Interviewer: The target is an Asp23/Gls24 family envelope stress response protein from Bacillaceae: MKTVTRFRKLSATQATLLTIVMMCLKDLNEIVIDDCEVHVAIVEDCRCTITASVVIKWGVPIISLCEQLQKHITEEIEAMTPFTVDKVHVVVKHLAM

The starting design is an 83-residue minibinder: SISKAEALQIIRRTLADHEGPGDYEESEASFDDPEYLAVVEFEDEEGEDWDVYLYMEDGKLILEVDIIAPDGDDIQVFIEVPQ

Computed backbone of the complex, before any changes:
């Protein structure tokens, strides 16, 4: 797996935040990780907004999973970095069979 | 074509299949926008706003669910409904 640091458009800070979010997604077996896209925006000093565009397996409780993901991403970023998470927007772009 | 009653039943069933709220008033439904078969808007017990759209896109029946929290953490879900 190529690391985010190979993409020259990301700062080291954005790459760190992205890594944390990807770890959160990988913790959930219901998510098809290879089809997910994550965007990290730094809003101000030590504030960020996350958009996770995900594909979820059919037959799971989608809403509670998304709420769980929002909480987990926020908690992990705030525990591991000096950042405050303003928003976590989750988009389930389709379900996978 | 899908009747208003059928559209509402599709929405209710699809939300129930995915842990959505099962009870909202039919008065919360709108059929005024020709882009949509139905639009349903309501507030759940936790104070989050649900905007639900049923429509056809590229021959597929799509249910779009937008859940808007008061503090701005949003969920958007796109579900292909079996026809």
């Amino acid at each position: 797996m190529k690391t985010v640091t190979r993409f020259r458009k990301l700062s080291a800070t954005q790459a760190t935040l992205l890594t944390i979010v990807m770890m959160c997604l990988k913790d959930l077996n219901e998510i098809v990780i290879d089809d997910c896209e994550v965007h990290v925006a730094i809003v101000e000093d030590c504030r960020c907004t996350i958009t996770a565009s995900v594909v979820i397996k059919w037959g799971v409780p989608i809403i509670s999973l998304c709420e769980q993901l929002q909480k987990h991403i926020t908690e992990e970023i705030e525990a591991m970095t000096p950042f405050t998470v303003d928003k976590v927007h989750v988009v389930v772009k389709h379900l996978a069979m | 074509s899908i009747s208003k009653a059928e559209a509402l039943q599709i929405i209710r069933r699809t939300l129930a299949d995915h842990e959505g709220p099962g009870d909202y008033e039919e008065s919360e439904a709108s059929f005024d926008d020709p882009e949509y078969l139905a639009v349903v808007e309501f507030e759940d017990e936790e104070g989050e706003d649900w905007d639900v759209y049923l429509y056809m896109e590229d021959g597929k029946l799509i249910l779009e669910v937008d859940i808007i929290a008061p503090d701005g953490d949003d969920i958007q879900v796109f579900i292909e409904v079996p026809q």

Designer: All structures and binding outcomes here are computed predictions, not laboratory measurements.

Interviewer: The first round makes I67K and I75V in the binder. I67, on strand 4, rests against the target's I63, and I75, on strand 5, against the target's C66 and Q70. Does the pair damage binding?

Designer: It does; predicted binding suffers, so the start remains the best design so far. K67 trades its hydrophobic contact for a salt bridge to the target's E67, while V75 reaches only the target's C66. Lost packing probably outweighs the charge pair, though neither mutation can be blamed alone.

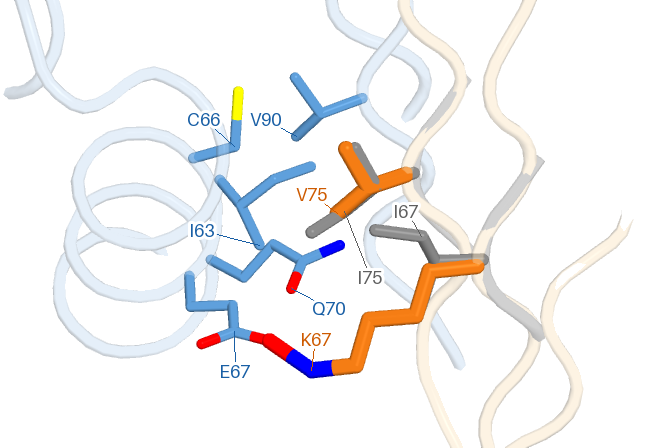
Binder mutations I75V and I67K near target I63, C66, E67 and Q70, with old side chains gray, new ones orange and target residues blue. Dashes in these pictures mark polar contacts in a single prediction; the text counts only contacts that most of the models share.

Interviewer: The binder's E48, on strand 3, sits near a like charge, the target's E67, and G72, on strand 5, grazes the target's K87. What do E48L and G72N do to the strength of the complex?

Designer: They are predicted to weaken it, and both are dropped. L48 only brushes the target's E67, and N72 finds no lasting partner. These contacts don't explain the decline.

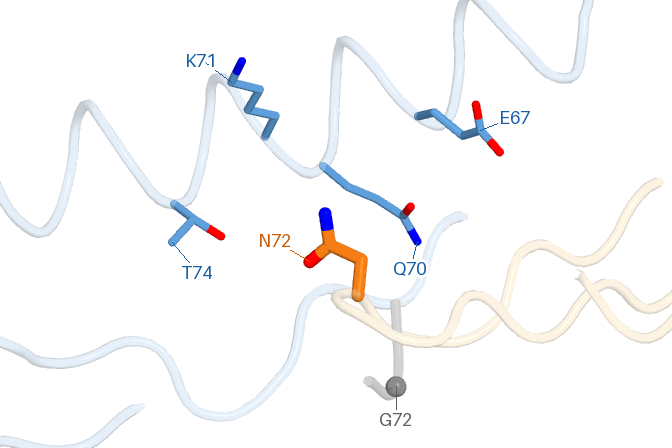
G72N with target E67, Q70, K71 and T74, the old binder overlaid on the new pose.

Interviewer: F78, on the binder's strand 5, lies against the target's V91 and K93 and pairs backbone to backbone with its V92. Is binding diminished in the F78K variant?

Designer: Yes, the prediction is diminished binding, so F78 stays. K78 merely skims the target's V92 and K93, without the backbone hydrogen bond, and the binder's H18 leaves the target's I62. A flexible, charged chain is probably a poor substitute for a ring covering valine and the carbon stem of lysine.

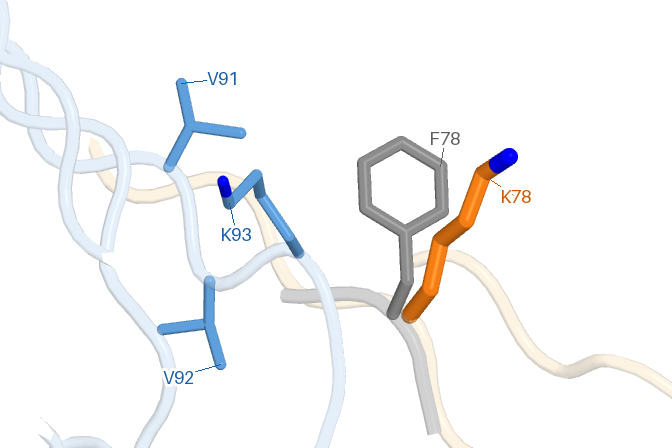
F78K beside target V91, V92 and K93.

Interviewer: On the same strand, Q76 makes backbone hydrogen bonds with the target's V90 and V92 and touches its V91. Up, down or flat: how does Q76W affect binding?

Designer: Flat, by prediction, and Q76 is retained. W76 keeps those contacts and adds the target's H89, which also bonds to the backbone of the binder's G72, but F78 slips off the target's K93. Backbone pairing may matter more here than the side chain.

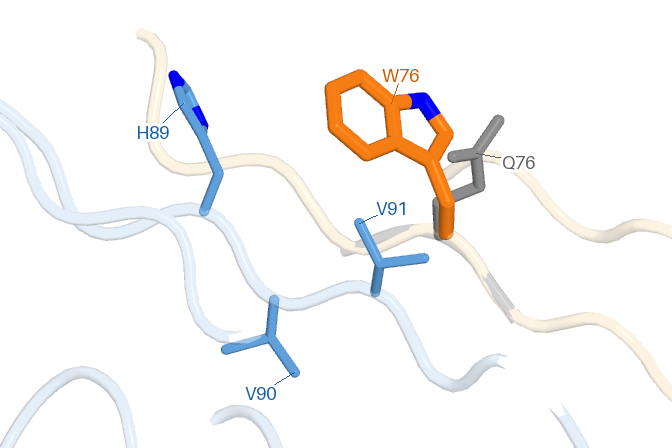
Q76W beside target H89, V90 and V91.

Interviewer: Back to the binder's E48, near the target's E67, and F78, over the target's V91 and K93. True or false: E48K with F78Q would boost affinity.

Designer: False; predicted affinity falls sharply, and neither is kept. K48 forms a salt bridge with the target's E67, but Q78 hardly reaches the target's V92. The binder's H18 gains contacts around the target's P61, while I67 and Q76 lose their packing on the target's I63 and V91. Losing the ring is a plausible cause, given F78K, but E48K may contribute.

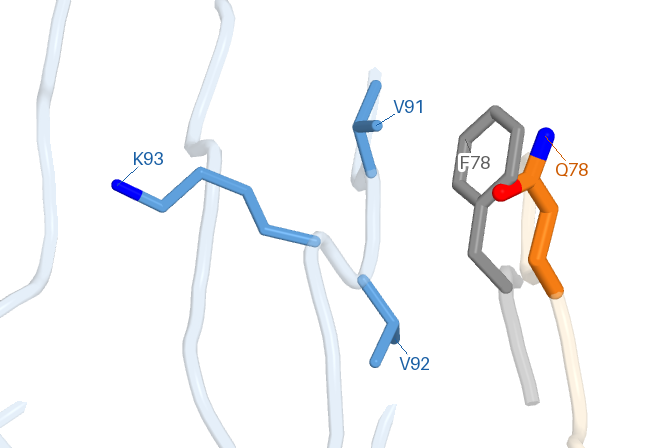
F78Q beside target V91, V92 and K93.

Interviewer: Now E48K, again near the target's E67, comes with I75N, replacing the binder isoleucine that meets the target's C66 and Q70. Could they weaken the interaction?

Designer: Yes, they are expected to weaken it greatly, and both are discarded. The binder's placement is too uncertain to read contacts from. A polar asparagine may be costly in a hydrophobic spot, though E48K is present in both steep declines so far.

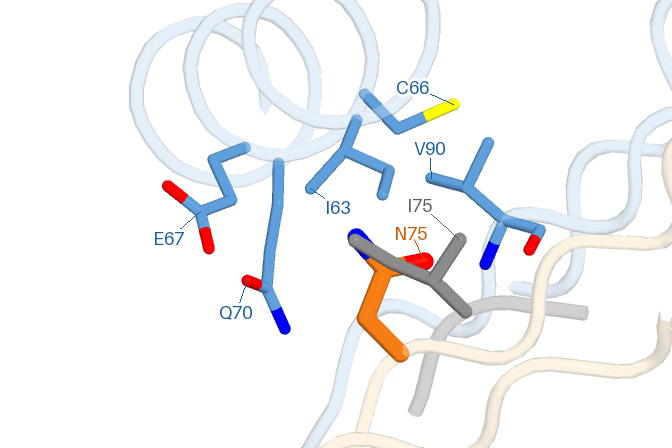
I75N with target I63, C66, E67, Q70 and V90.

Interviewer: F78P replaces the binder's ring over the target's V91 and K93, where the backbone bonds to the target's V92. Assess whether it damages binding.

Designer: It does; modelled binding suffers, and F78 stays. P78 touches the target's V92, but the hydrogen bond is gone. Proline has no backbone NH to donate, yet lysine and glutamine lose that bond too, which suggests the ring helps hold this end of the strand in place.

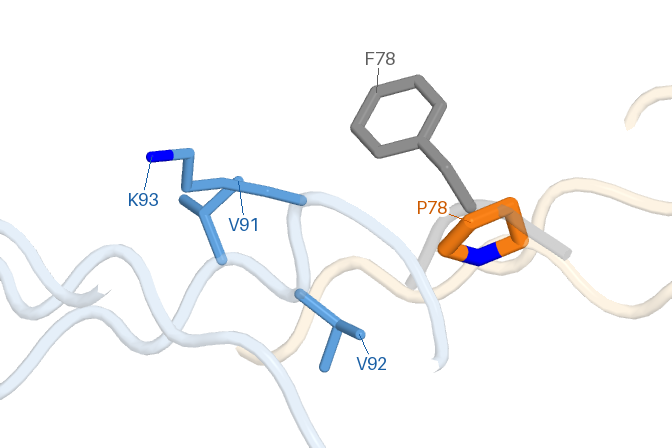
F78P beside target V91, V92 and K93.

Interviewer: E46, in a binder loop, is another negative charge close to the target's E67. What does E46A do to the strength of the complex?

Designer: Nothing notable in the prediction, so it isn't carried forward. A46 has no consistent contact with the target. Any repulsion from this loop is probably too mild to matter.

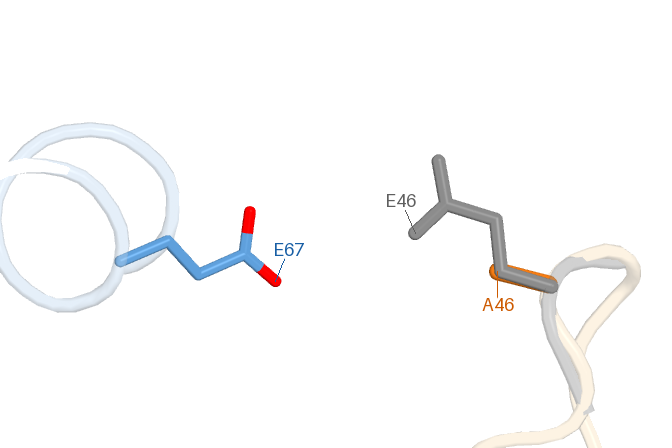
E46A with target E67.

Interviewer: The binder's I75 meets the target's C66 and Q70, and E80, farther along strand 5, brushes the target's W58. Is binding diminished with I75F and E80Q?

Designer: Yes, computed binding is diminished, and the start is still the best design so far. Q80 remains marginal. F75 reaches the target's I63, C66, E67 and V90, but the binder's D74 loses its hold on the target's H89 and V90, and Q76 comes off the target's V91. The bulky ring may pry the paired strands apart, though its effect isn't isolated.

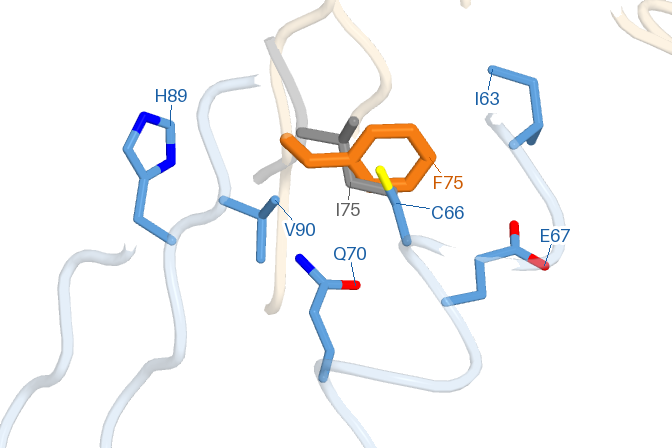
I75F among target I63, C66, E67, Q70, H89 and V90.

Interviewer: D74, on the binder's strand 5, leans on the target's H89, and its backbone bonds to the target's Q70 and V90. Up, down or flat for D74A?

Designer: Up, in the prediction, making this the best design so far. A74 keeps those contacts and adds a backbone hydrogen bond with the target's V88. Aspartate is generally a poor strand former and costly to shield from water, so a small, neutral residue may let the strands pair more easily.

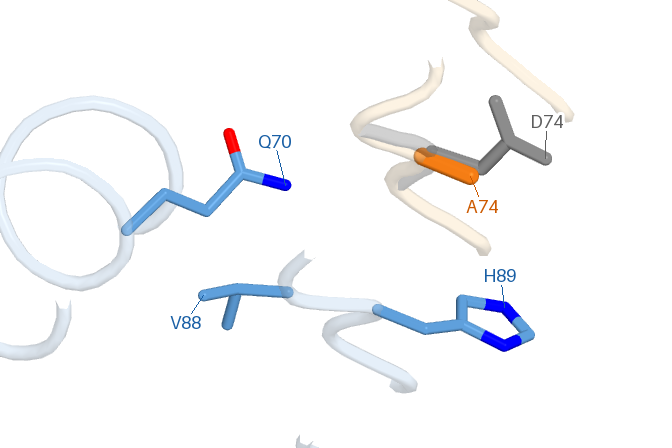
D74A beside target Q70, V88 and H89.

Interviewer: With A74 carried forward, the binder's E48 still faces the target's E67. True or false: E48R would boost affinity.

Designer: False; predicted affinity stays level, so E48 remains. R48 does turn the repulsion into a salt bridge with the target's E67. Such pairs often gain little because water competes for both charges, which may be the case here.

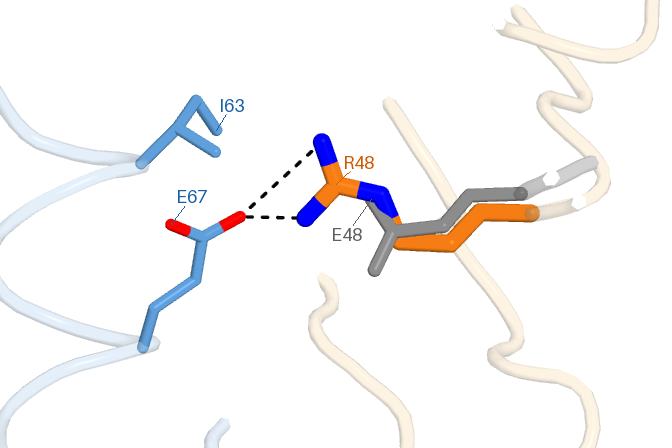
E48R with target I63 and E67.

Interviewer: H18, on the binder's helix 1, touches the target's I62, and the binder's I67 touches the target's I63. Could H18I with I67W weaken the interaction?

Designer: Yes, it is predicted to, and neither is kept. I18 contacts the target's I62 and I63, while W67 lies against the target's E67 instead of I63. Tryptophan may be too large for the isoleucine's place, but the two effects can't be separated.

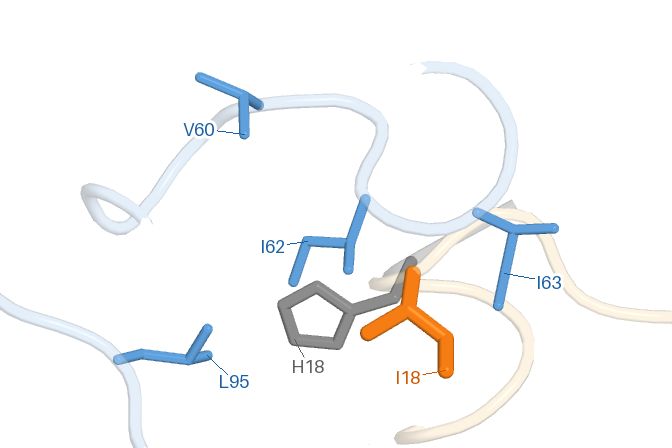
H18I with target V60, I62, I63 and L95.

Interviewer: The binder's E19, on helix 1, touches the target's P61 and hydrogen-bonds to its S64. D73, on strand 5, rests on the target's Q70 and bonds to the backbone of its V88. Do E19F and D73N damage binding?

Designer: They don't; predicted binding improves, and both join A74 in the best design so far. F19 covers the target's I62 and I63, while the binder's H18 moves from the target's I62 to W58. N73 keeps the aspartate's contacts without its charge. Burying isoleucines under a ring is a plausible gain, but either mutation could be responsible.

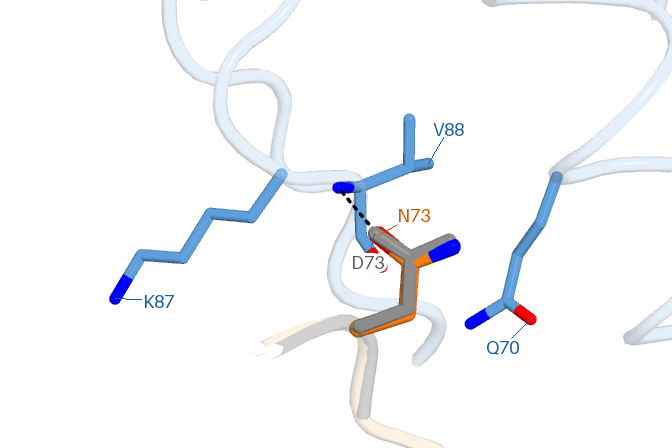
D73N beside target Q70, K87 and V88.

Interviewer: Next come D17E, E35D and E48R. The binder's D17, on helix 1, and E35, in a loop, have no stable target contacts, and E48 is near the target's E67. What do they do to the strength of the complex?

Designer: They strengthen it in the prediction, and all three enter the best design so far. R48 forms a salt bridge with the target's E67, E17 grazes the target's W58, and D35 stays out of contact. A74 loses its backbone bond to the target's V88. The bridge is a tempting explanation, but E48R alone made no clear difference earlier, so the cause is unresolved.

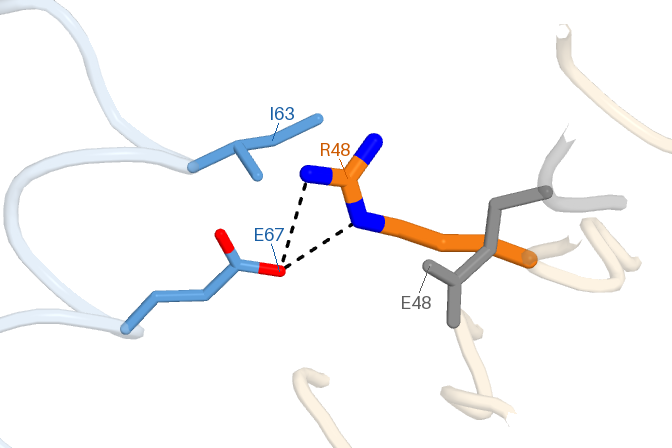
E48R with target I63 and E67.

Interviewer: R48Y now replaces the binder's half of that salt bridge to the target's E67. Is binding diminished?

Designer: No, it is predicted to be undiminished, though no better, so R48 stays. Y48 lies against the target's E67 and hydrogen-bonds to it. A neutral donor apparently serves about as well as a positive charge.

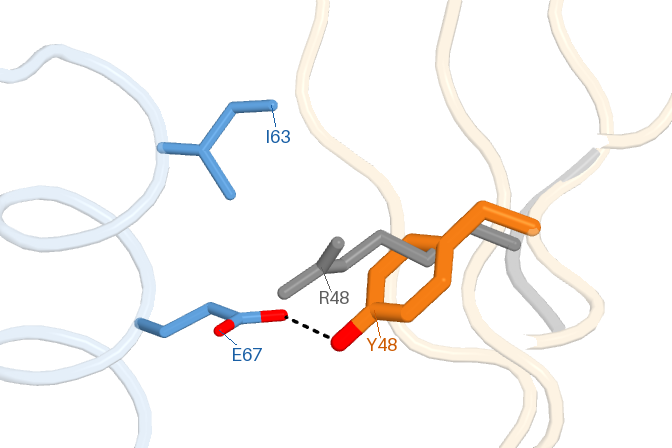
R48Y with target I63 and E67.

Interviewer: The binder's Q76 still pairs with the target's V90 and V92 and touches its V91. Up, down or flat for Q76E?

Designer: Flat, as computed, and Q76 is retained. E76 preserves the backbone bonds and contacts the target's H89 and V91, as tryptophan did. Such different side chains faring alike suggests this position works mainly through its backbone.

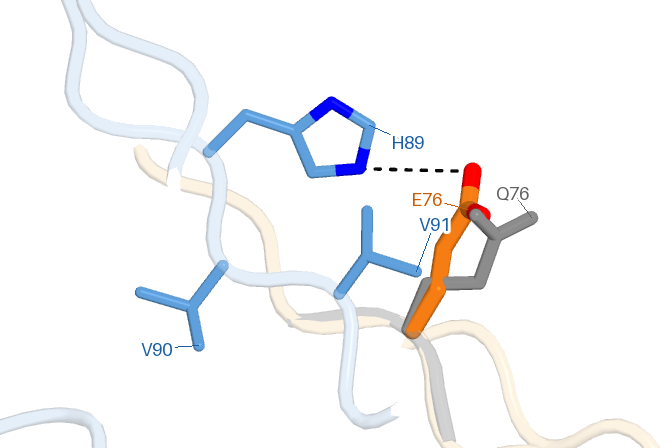
Q76E beside target H89, V90 and V91.

Interviewer: I79, on the binder's strand 5, only just reaches the target's L95. True or false: I79W would boost affinity.

Designer: False; expected affinity goes down, and I79 stays. W79 makes only glancing contact with the target's I62 and L95, while the neighboring F78 comes off the target's K93. The bulk may unsettle the strand, although Q76W lost that same contact without penalty, so the explanation is incomplete.

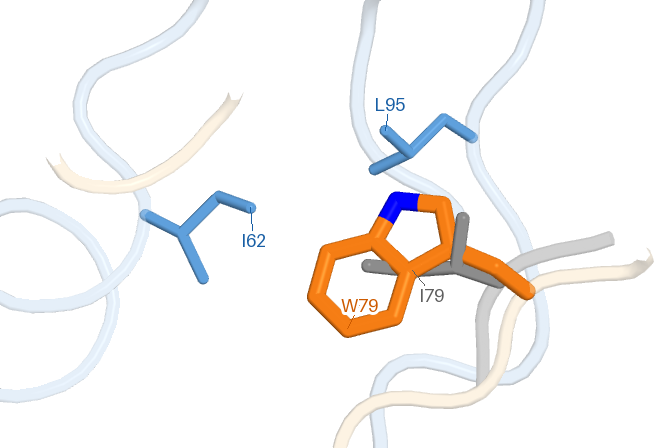
I79W with target I62 and L95.

Interviewer: The binder's H18 now lies against the target's W58 and L95, I67 against the target's I63, and I75 against the target's I63 and C66. Could H18E, I67P and I75L together weaken the interaction?

Designer: Yes, the predicted weakening is large, and none is kept. E18 hydrogen-bonds to the target's W58, P67 still meets its I63, and L75 touches its I63, C66 and V90. The binder's Q76 leaves the target's V91 for H89. With so much contact surviving, the size of the drop is unexplained; proline may distort strand 4, but it isn't tested alone.

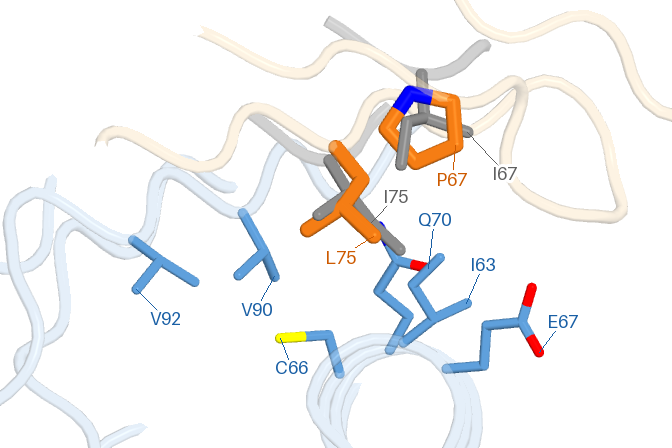
I75L and I67P with target I63, C66, E67, Q70, V90 and V92.

Interviewer: The binder's R48 pairs with the target's E67. A74 touches the target's H89 and bonds through its backbone to the target's Q70 and V90, and I75 sits on the target's I63 and C66. Assess whether R48I, A74M and I75R damage binding.

Designer: They do; modelled binding suffers badly, and all are rejected. The binder shifts position, leaving I48 and M74 without lasting contacts. R75 touches the target's I63, hydrogen-bonds to its S64 and forms a salt bridge with its E67. A charge in this hydrophobic site may favor the displaced pose, though the other mutations could share the blame.

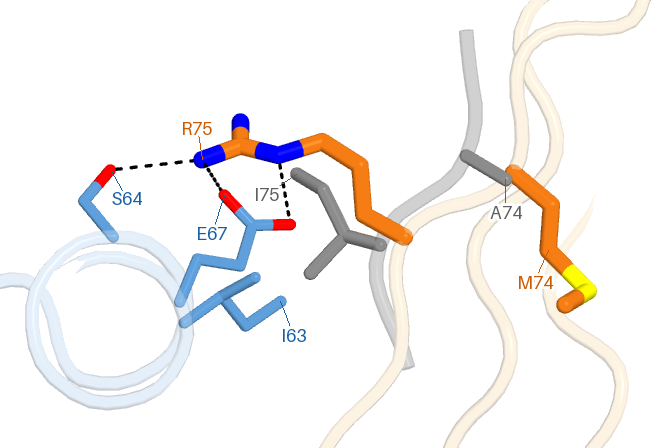
I75R and A74M with target I63, S64 and E67, the old binder overlaid on the new pose.

Interviewer: Which design is best overall?

Designer: The one carrying D17E, E19F, E35D, E48R, D73N and D74A, which has a confidently modelled interface and is predicted to bind far better than the start: SISKAEALQIIRRTLAEHFGPGDYEESEASFDDPDYLAVVEFEDEEGRDWDVYLYMEDGKLILEVDIIAPDGNAIQVFIEVPQ

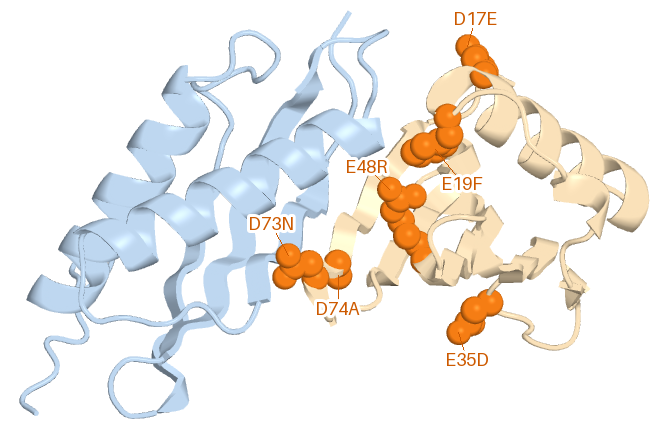
The whole final complex, with the target pale blue, the binder pale orange and side chains that differ from the start as orange spheres.

Interviewer: What does this target want from a binder?

Designer: The predictions favor a binder strand paired with the target's backbone at V90 and V92. On that strand, they prefer alanine to aspartate at 74, tolerate glutamine, glutamate or tryptophan at 76, and favor phenylalanine at 78 over the target's V91 and K93.

They also favor hydrophobic cover for the target's helix at I62, I63 and C66, supplied by the binder's F19, W50, I67, I75 and V77, although W50 and V77 are never varied and F19 arrives together with N73. Every variant replacing I67 or I75 fares worse, always alongside other mutations, so isoleucine is the safest choice at both. Opposite the target's E67, arginine or tyrosine suits binder position 48, but a salt bridge alone brings no clear gain.

The predictions argue against losing the ring at binder position 78, putting tryptophan at 79 or proline in the interface strands, and trading hydrophobic packing or backbone pairing for a new charge pair.